Client: The target is the 5'-nucleotidase C-terminal domain-containing protein from Mitsuokella jalaludinii: MKTKRSLKVMVLAALTATLSAGTAFAGDLTASSASASFNTSQNIDKGAITLQEMSGLYIYENYLYGIRINGAELRKYMEHAASFYGTTPDYNYDMIQGVDYTIDMNQPVGHRIAKLQYQGQDVKDTDTFTMTINDYRMNGGSGYMAAMGYTDGRKPEVVFDSMRKYGDDGQMRALMIQYVKDKGTITPTCDHNWSVIPKK

The starting binder is a nanobody: EVQLVESGGGLVQAGGSLRLSCAASGFTFSDYEMGWYRQAPGKQRVVVASIYTNGITYYPDSVKGRFTISRDNAKNTVYLQMNSLKPEDTAVYYCAKDNYGDGKEGLHWGQGTQVTVSS

The two are predicted to dock like this:
């Protein structure tokens, strides 16, 4: 039986595999964002996943960007994501892979990221990340670019563009299908990289 | 059918105020990001305010502190309070709905309302 968390793990695994195959700059730290955009009314039986089944799980025609940002900008991105935690609709909230963090719901919006570490070390404002995001976020969707200070059409440096590299095969759905084909079978996992301190 | 109907535009002297309203129908209003855009003659349509589903707002520097976006989910209405108006604010103002929640890219636009600020 699949759950919302299992589907989110599949998206994160696909994004991680795509980044590894694509274009992290040498020396950059790496992170990936994943929106909660899956169709939760779909069920998939165990076995080989078809193109038709994958289309029912992920309904958006998104592309993937790798952007180059610093640790201060990453924290602003994550604080904005935390402002959507526990709200509807789910597609506004982003989970982050590649860092370990805690969301403290007892703190006001803008001050909720209580721990932020990369490979056991606190993230510094000056650290350089390559971060993968979908094209909706890249184009300003839900205010993530503005939260990082990219206003009035300004954008971070793009180091990977799945549309440019793969054309139609660079759509998120296609990337996930290729990832599943490469693995043959997938098992839901939970990476435990983040936790929430609930509101008292 | 998604419909956005703007009202409240008009002629006002510099330093004055106007409040725009946008009546929305045809979708679950509270689930969507809404915004106000403006277009001066010969220019591109540009954002002047956004309001997200959690109530957080965005303003470009040119209007920050003078314009306030708000929404009333019970009335399916988004507002733009415009204070300290300048001649540079003269434009057609458009209400917009973000379509991402429908699995679609882009914005749905209203018909627009003219705001003219005289010196």

How does it sit?

Consultant: All structures and binding effects here are computed, not observed. Numbering is sequential along each chain, with no antibody scheme.

In CDR2, Y52, N54 and I56 lie against target H80, S83 and F84, while Y58 rests on target A146 and T151. In CDR1, D31 and E33 hydrogen-bond to target Y91 and S142. CDR3 sets Y100 among target Y60, Y91 and Y136, with E105 near target D135.

Client: What do E33→T, N54→G and G103→R do together?

Consultant: They are predicted to weaken binding greatly. In the parent, the best design so far, E33 bonds to target S142, N54 bonds to target S83, and CDR3's G103 grazes target Y60. The mutant cannot be placed reliably, and no single substitution can be blamed.

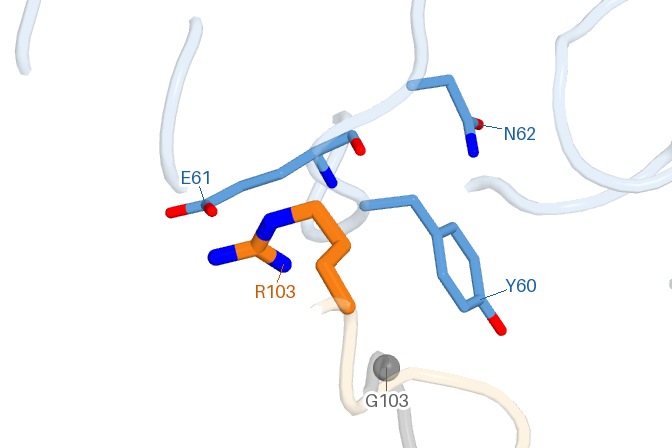
G103→R is overlaid on the parent's pose near target Y60, E61 and N62, with the old residue gray, the new orange and the target blue. Only one of the repeated predictions is pictured each time, with dashes for its possible hydrogen bonds; only those that persist from model to model count as bonds in the text.

Client: And D31→V?

Consultant: This is expected to help, and becomes the parent. The backbone hydrogen bond from D31 to target Y91 goes, and valine only brushes target T88, P89 and Y91. Binder G101 gains a backbone bond to that tyrosine, but this exchange does not clearly explain the gain.

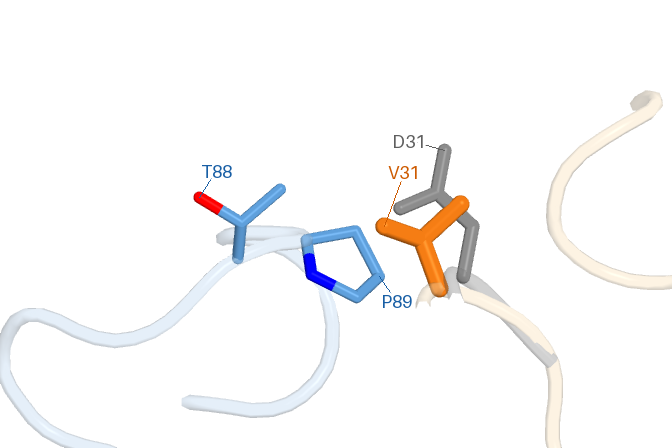
D31→V is shown beside target T88 and P89.

Client: What about N54→Q?

Consultant: It is expected to hurt badly. Asparagine bonds to target S83 and lies against F84, whereas the mutant has no dependable placement. Glutamine keeps the amide but adds a carbon, so reach probably matters against this helix.

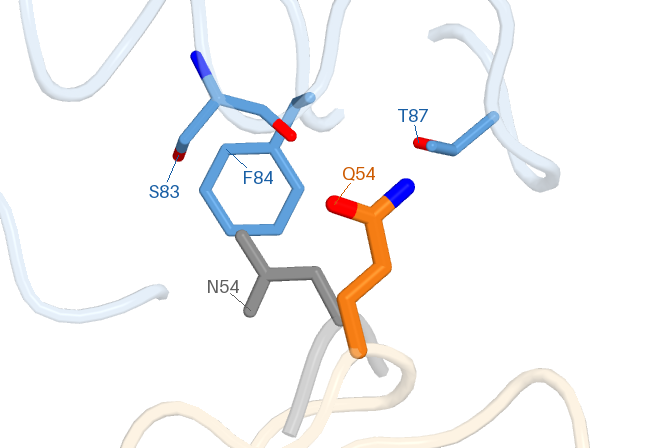
N54→Q is overlaid on the parent's pose near target S83, F84 and T87.

Client: How about V31→K, N54→V and G103→Y?

Consultant: Binding is predicted to weaken sharply, leaving the new contacts uncertain. Valine cannot reproduce asparagine's side-chain bond to target S83, though larger residues at the lightly touching binder positions 31 and 103 may also contribute.

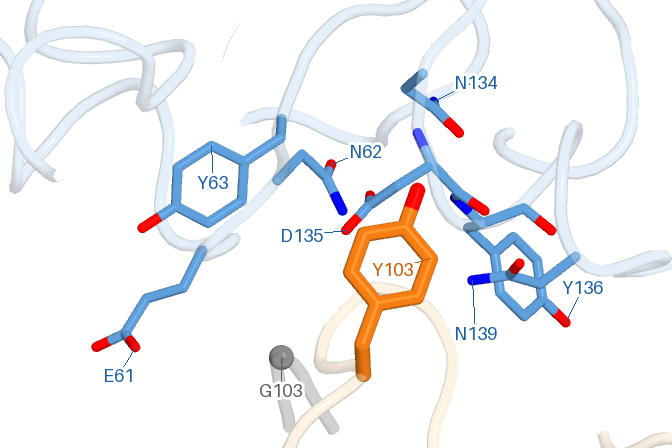
G103→Y is overlaid on the parent's pose near target E61, Y63 and D135.

Client: What does Y100→N do?

Consultant: It is predicted to weaken binding severely. The parent's ring nestles among target Y60, Y91 and Y136 and hydrogen-bonds to N62. No trustworthy arrangement emerges with asparagine, which is probably too small and polar for this aromatic patch.

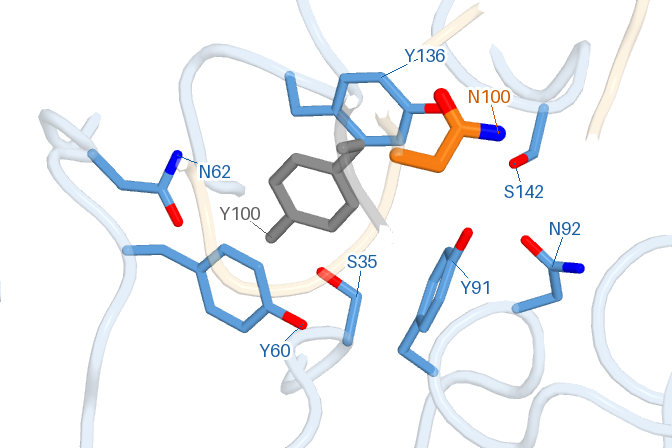
Y100→N is overlaid on the parent's pose among target Y60, N62, Y91 and Y136.

Client: And Y58→F?

Consultant: That is expected to hurt. Phenylalanine still covers target A146 and T151, but lacks the hydroxyl that bonds to the target's D152 backbone in this parent, a plausible reason for the loss.

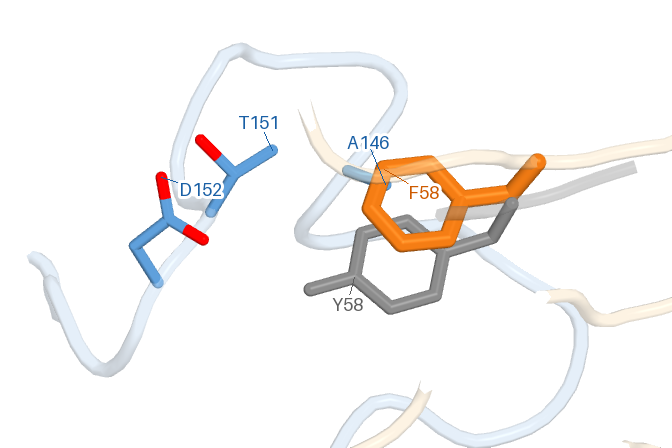
Y58→F is shown with target A146, T151 and D152.

Client: What happens with E33→D?

Consultant: This substitution is predicted to strengthen binding and is carried forward with V31. Glutamate bonds to target Y136 and the S142 backbone; aspartate bonds to target N92 and S142. The shorter acid may let neighbouring loops settle better: binder V31 now meets target P89 and takes over G101's backbone bond to target Y91, while binder Y100 gains one to target Y60.

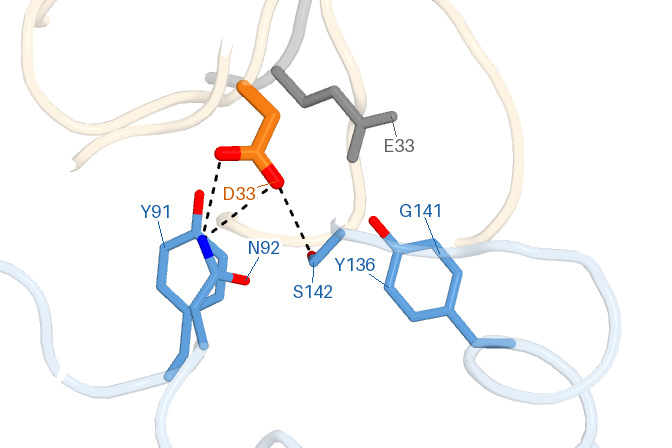
E33→D is shown with target N92, Y136 and S142.

Client: How do Y32→F, Y100→W and G103→Y fare?

Consultant: They are expected to hurt greatly. In the parent, Y32 and G103 skim the target while Y100 sits among its tyrosines. Extra bulk in CDR3 might crowd that patch, but without a reliable model the cause stays open.

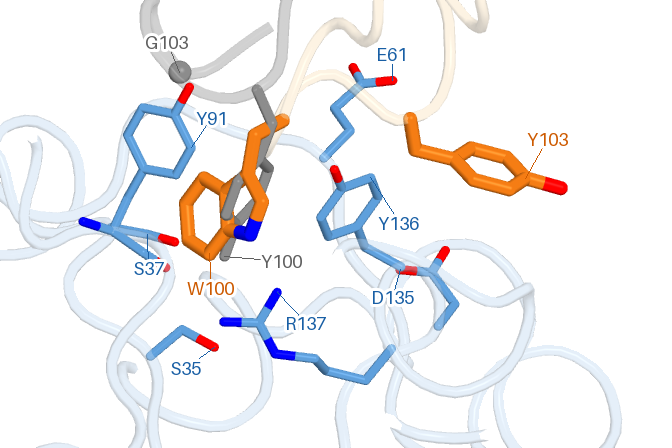
Y100→W and G103→Y are shown near target E61, Y91, D135 and Y136.

Client: And V31→D, I56→N and G101→P?

Consultant: Together they are predicted to weaken binding. Binder position 31 keeps its contacts, position 56 trades packing against target H80 for a hydrogen bond to S83, and P101 and binder T53 settle against target Y91. Binder Y100 loses its backbone bond to target Y60. Lost hydrophobic contact or a stiffened CDR3 could be responsible.

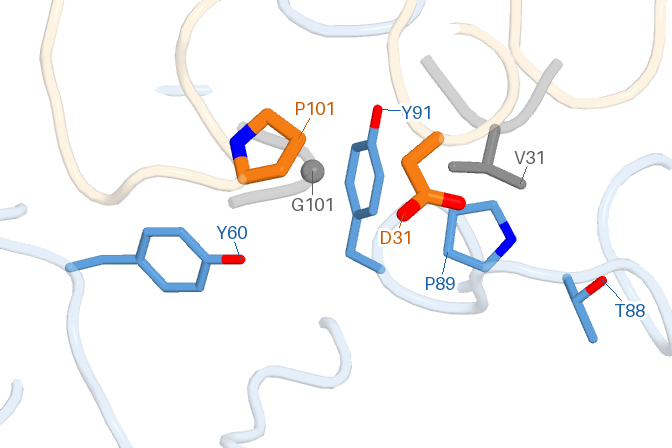
V31→D and G101→P are shown near target Y60, P89 and Y91.

Client: What about G103→R alone?

Consultant: It is expected to hurt substantially. Glycine only grazes target I59 and Y60, whereas arginine lies against target Y63 and forms a salt bridge with D135. Binder G101 gains a backbone bond to target N62 as Y100 loses its own to target Y60. The attractive new contacts do not explain the result; perhaps the loop needs glycine's flexibility.

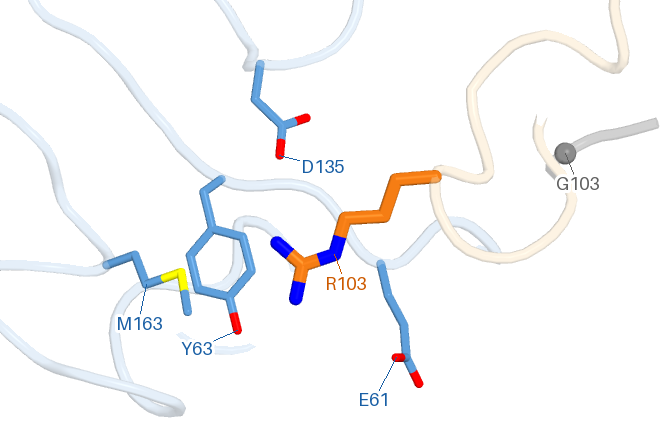
G103→R is shown near target Y63 and D135, with the parent overlaid on the mutant's pose.

Client: What of Y32→W, Y58→K and D102→E?

Consultant: This mutant is predicted to weaken binding markedly, and its placement is unresolved. Lysine removes the ring covering target A146 and T151. That is a reasonable suspect, since binder Y32 hardly meets the target and D102 has no stable contact, but it is not isolated.

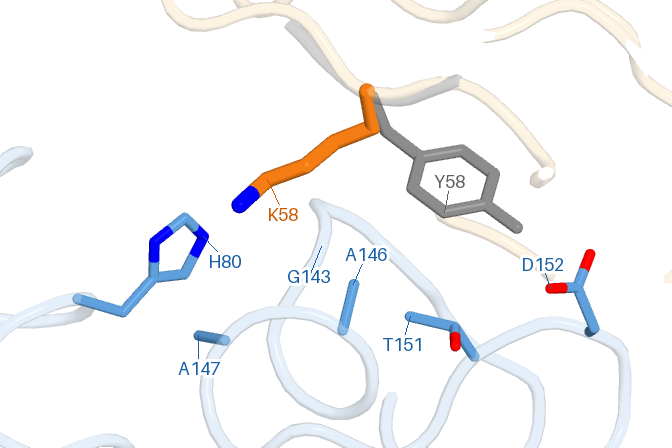
Y58→K is overlaid on the parent's pose near target A146, T151 and D152.

Client: And E105→F?

Consultant: Predicted binding is essentially unchanged, so the parent stays. Phenylalanine removes a negative charge near target D135 and rests against Y136. Both look favorable, so the contacts leave the lack of gain unexplained.

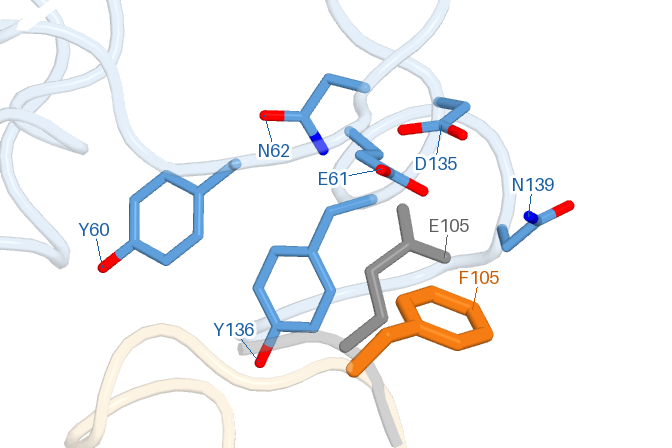
E105→F is shown near target D135 and Y136.

Client: What do V31→D, I56→L and E105→K do?

Consultant: They are expected to help, and all three enter the parent. Lysine replaces repulsion from target D135 with a salt bridge and bonds to the target's E61 backbone. Leucine leans on target V109 where isoleucine meets H80, and D31 keeps valine's contacts. Charge pairing is an appealing explanation, but the credit belongs to the set.

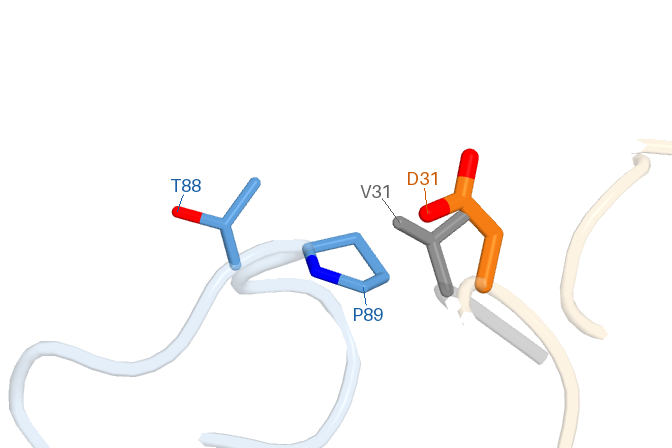
V31→D is shown beside target T88 and P89.

Client: How about L107→Y?

Consultant: No real change in binding is expected, and leucine stays. Neither side chain makes lasting contact with the target from this CDR3 position.

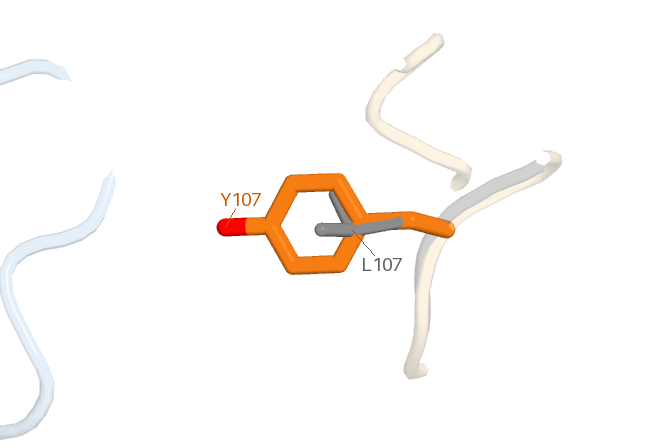
L107→Y is shown with no target residue close enough to draw.

Client: And Y100→L?

Consultant: Leucine is predicted to weaken binding. It retains contact with target Y91 and Y136 but loses Y60 and the hydrogen bond to N62. A hydrophobic side chain apparently does only part of tyrosine's job.

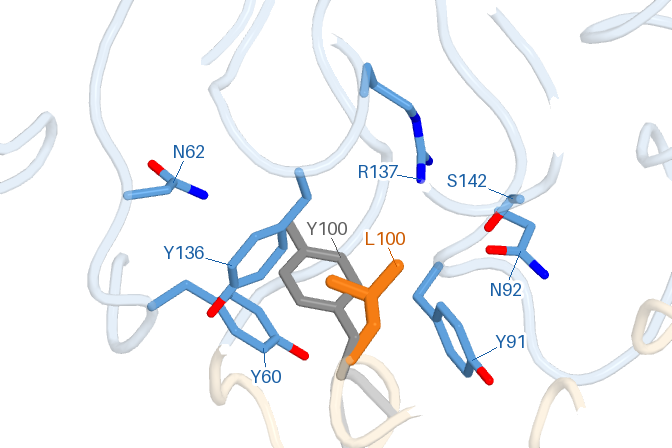
Y100→L is shown among target Y60, N62, Y91 and Y136.

Client: What about L56→Q, G101→V and K105→Y?

Consultant: These are expected to hurt considerably, and no credible bound arrangement results. They remove the leucine against target V109 and the charge paired with target D135, and enlarge a glycine beside target Y91. Any of these could matter.

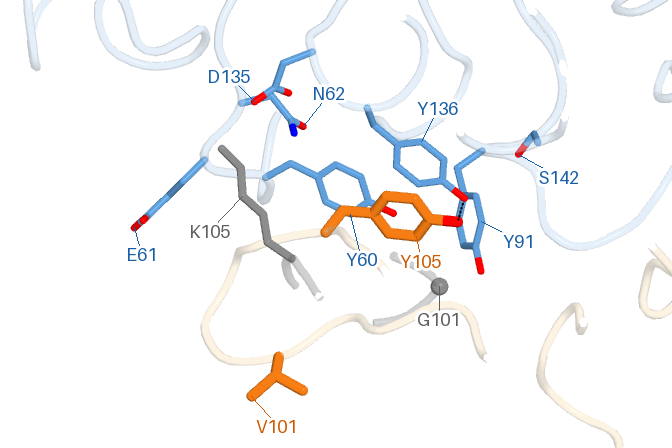
K105→Y and G101→V are shown near target E61, Y91 and D135.

Client: Which design ranks highest overall?

Consultant: The one differing from the start by E33→D, I56→L and E105→K, with position 31 back at aspartate. It is predicted to bind far more strongly than the start, with a confidently modelled interface: EVQLVESGGGLVQAGGSLRLSCAASGFTFSDYDMGWYRQAPGKQRVVVASIYTNGLTYYPDSVKGRFTISRDNAKNTVYLQMNSLKPEDTAVYYCAKDNYGDGKKGLHWGQGTQVTVSS

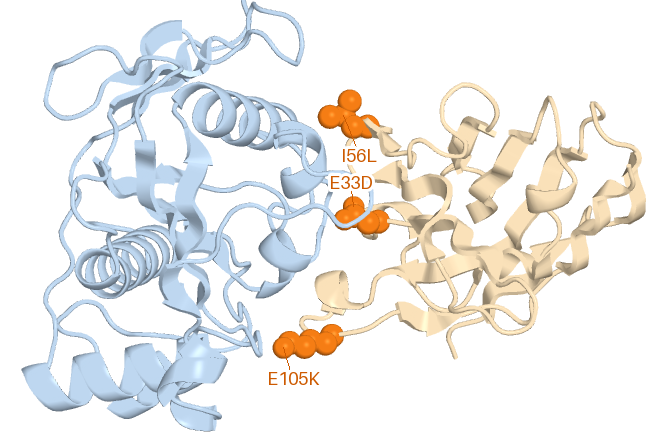
The whole complex shows the target in pale blue and the binder in pale orange, with E33→D, I56→L and E105→K as orange spheres.

Client: So what does this target want from a binder?

Consultant: The predictions favor tyrosine at binder position 100 for the target's aromatic patch, asparagine at 54 against target S83 and F84, and tyrosine at 58 over target A146 and T151. At 33 they prefer the shorter aspartate, bonding to target N92 and S142. Leucine at 56 and lysine at 105, facing target V109 and D135, are favored as part of a combination. Binder Y52, T53 and D98 also carry the interface, though no mutant tests them, and position 31 accommodates valine or aspartate.

They disfavor lengthening binder N54, replacing Y100's ring, removing Y58's hydroxyl or putting a bulky residue such as arginine at G103, even when it offers a salt bridge.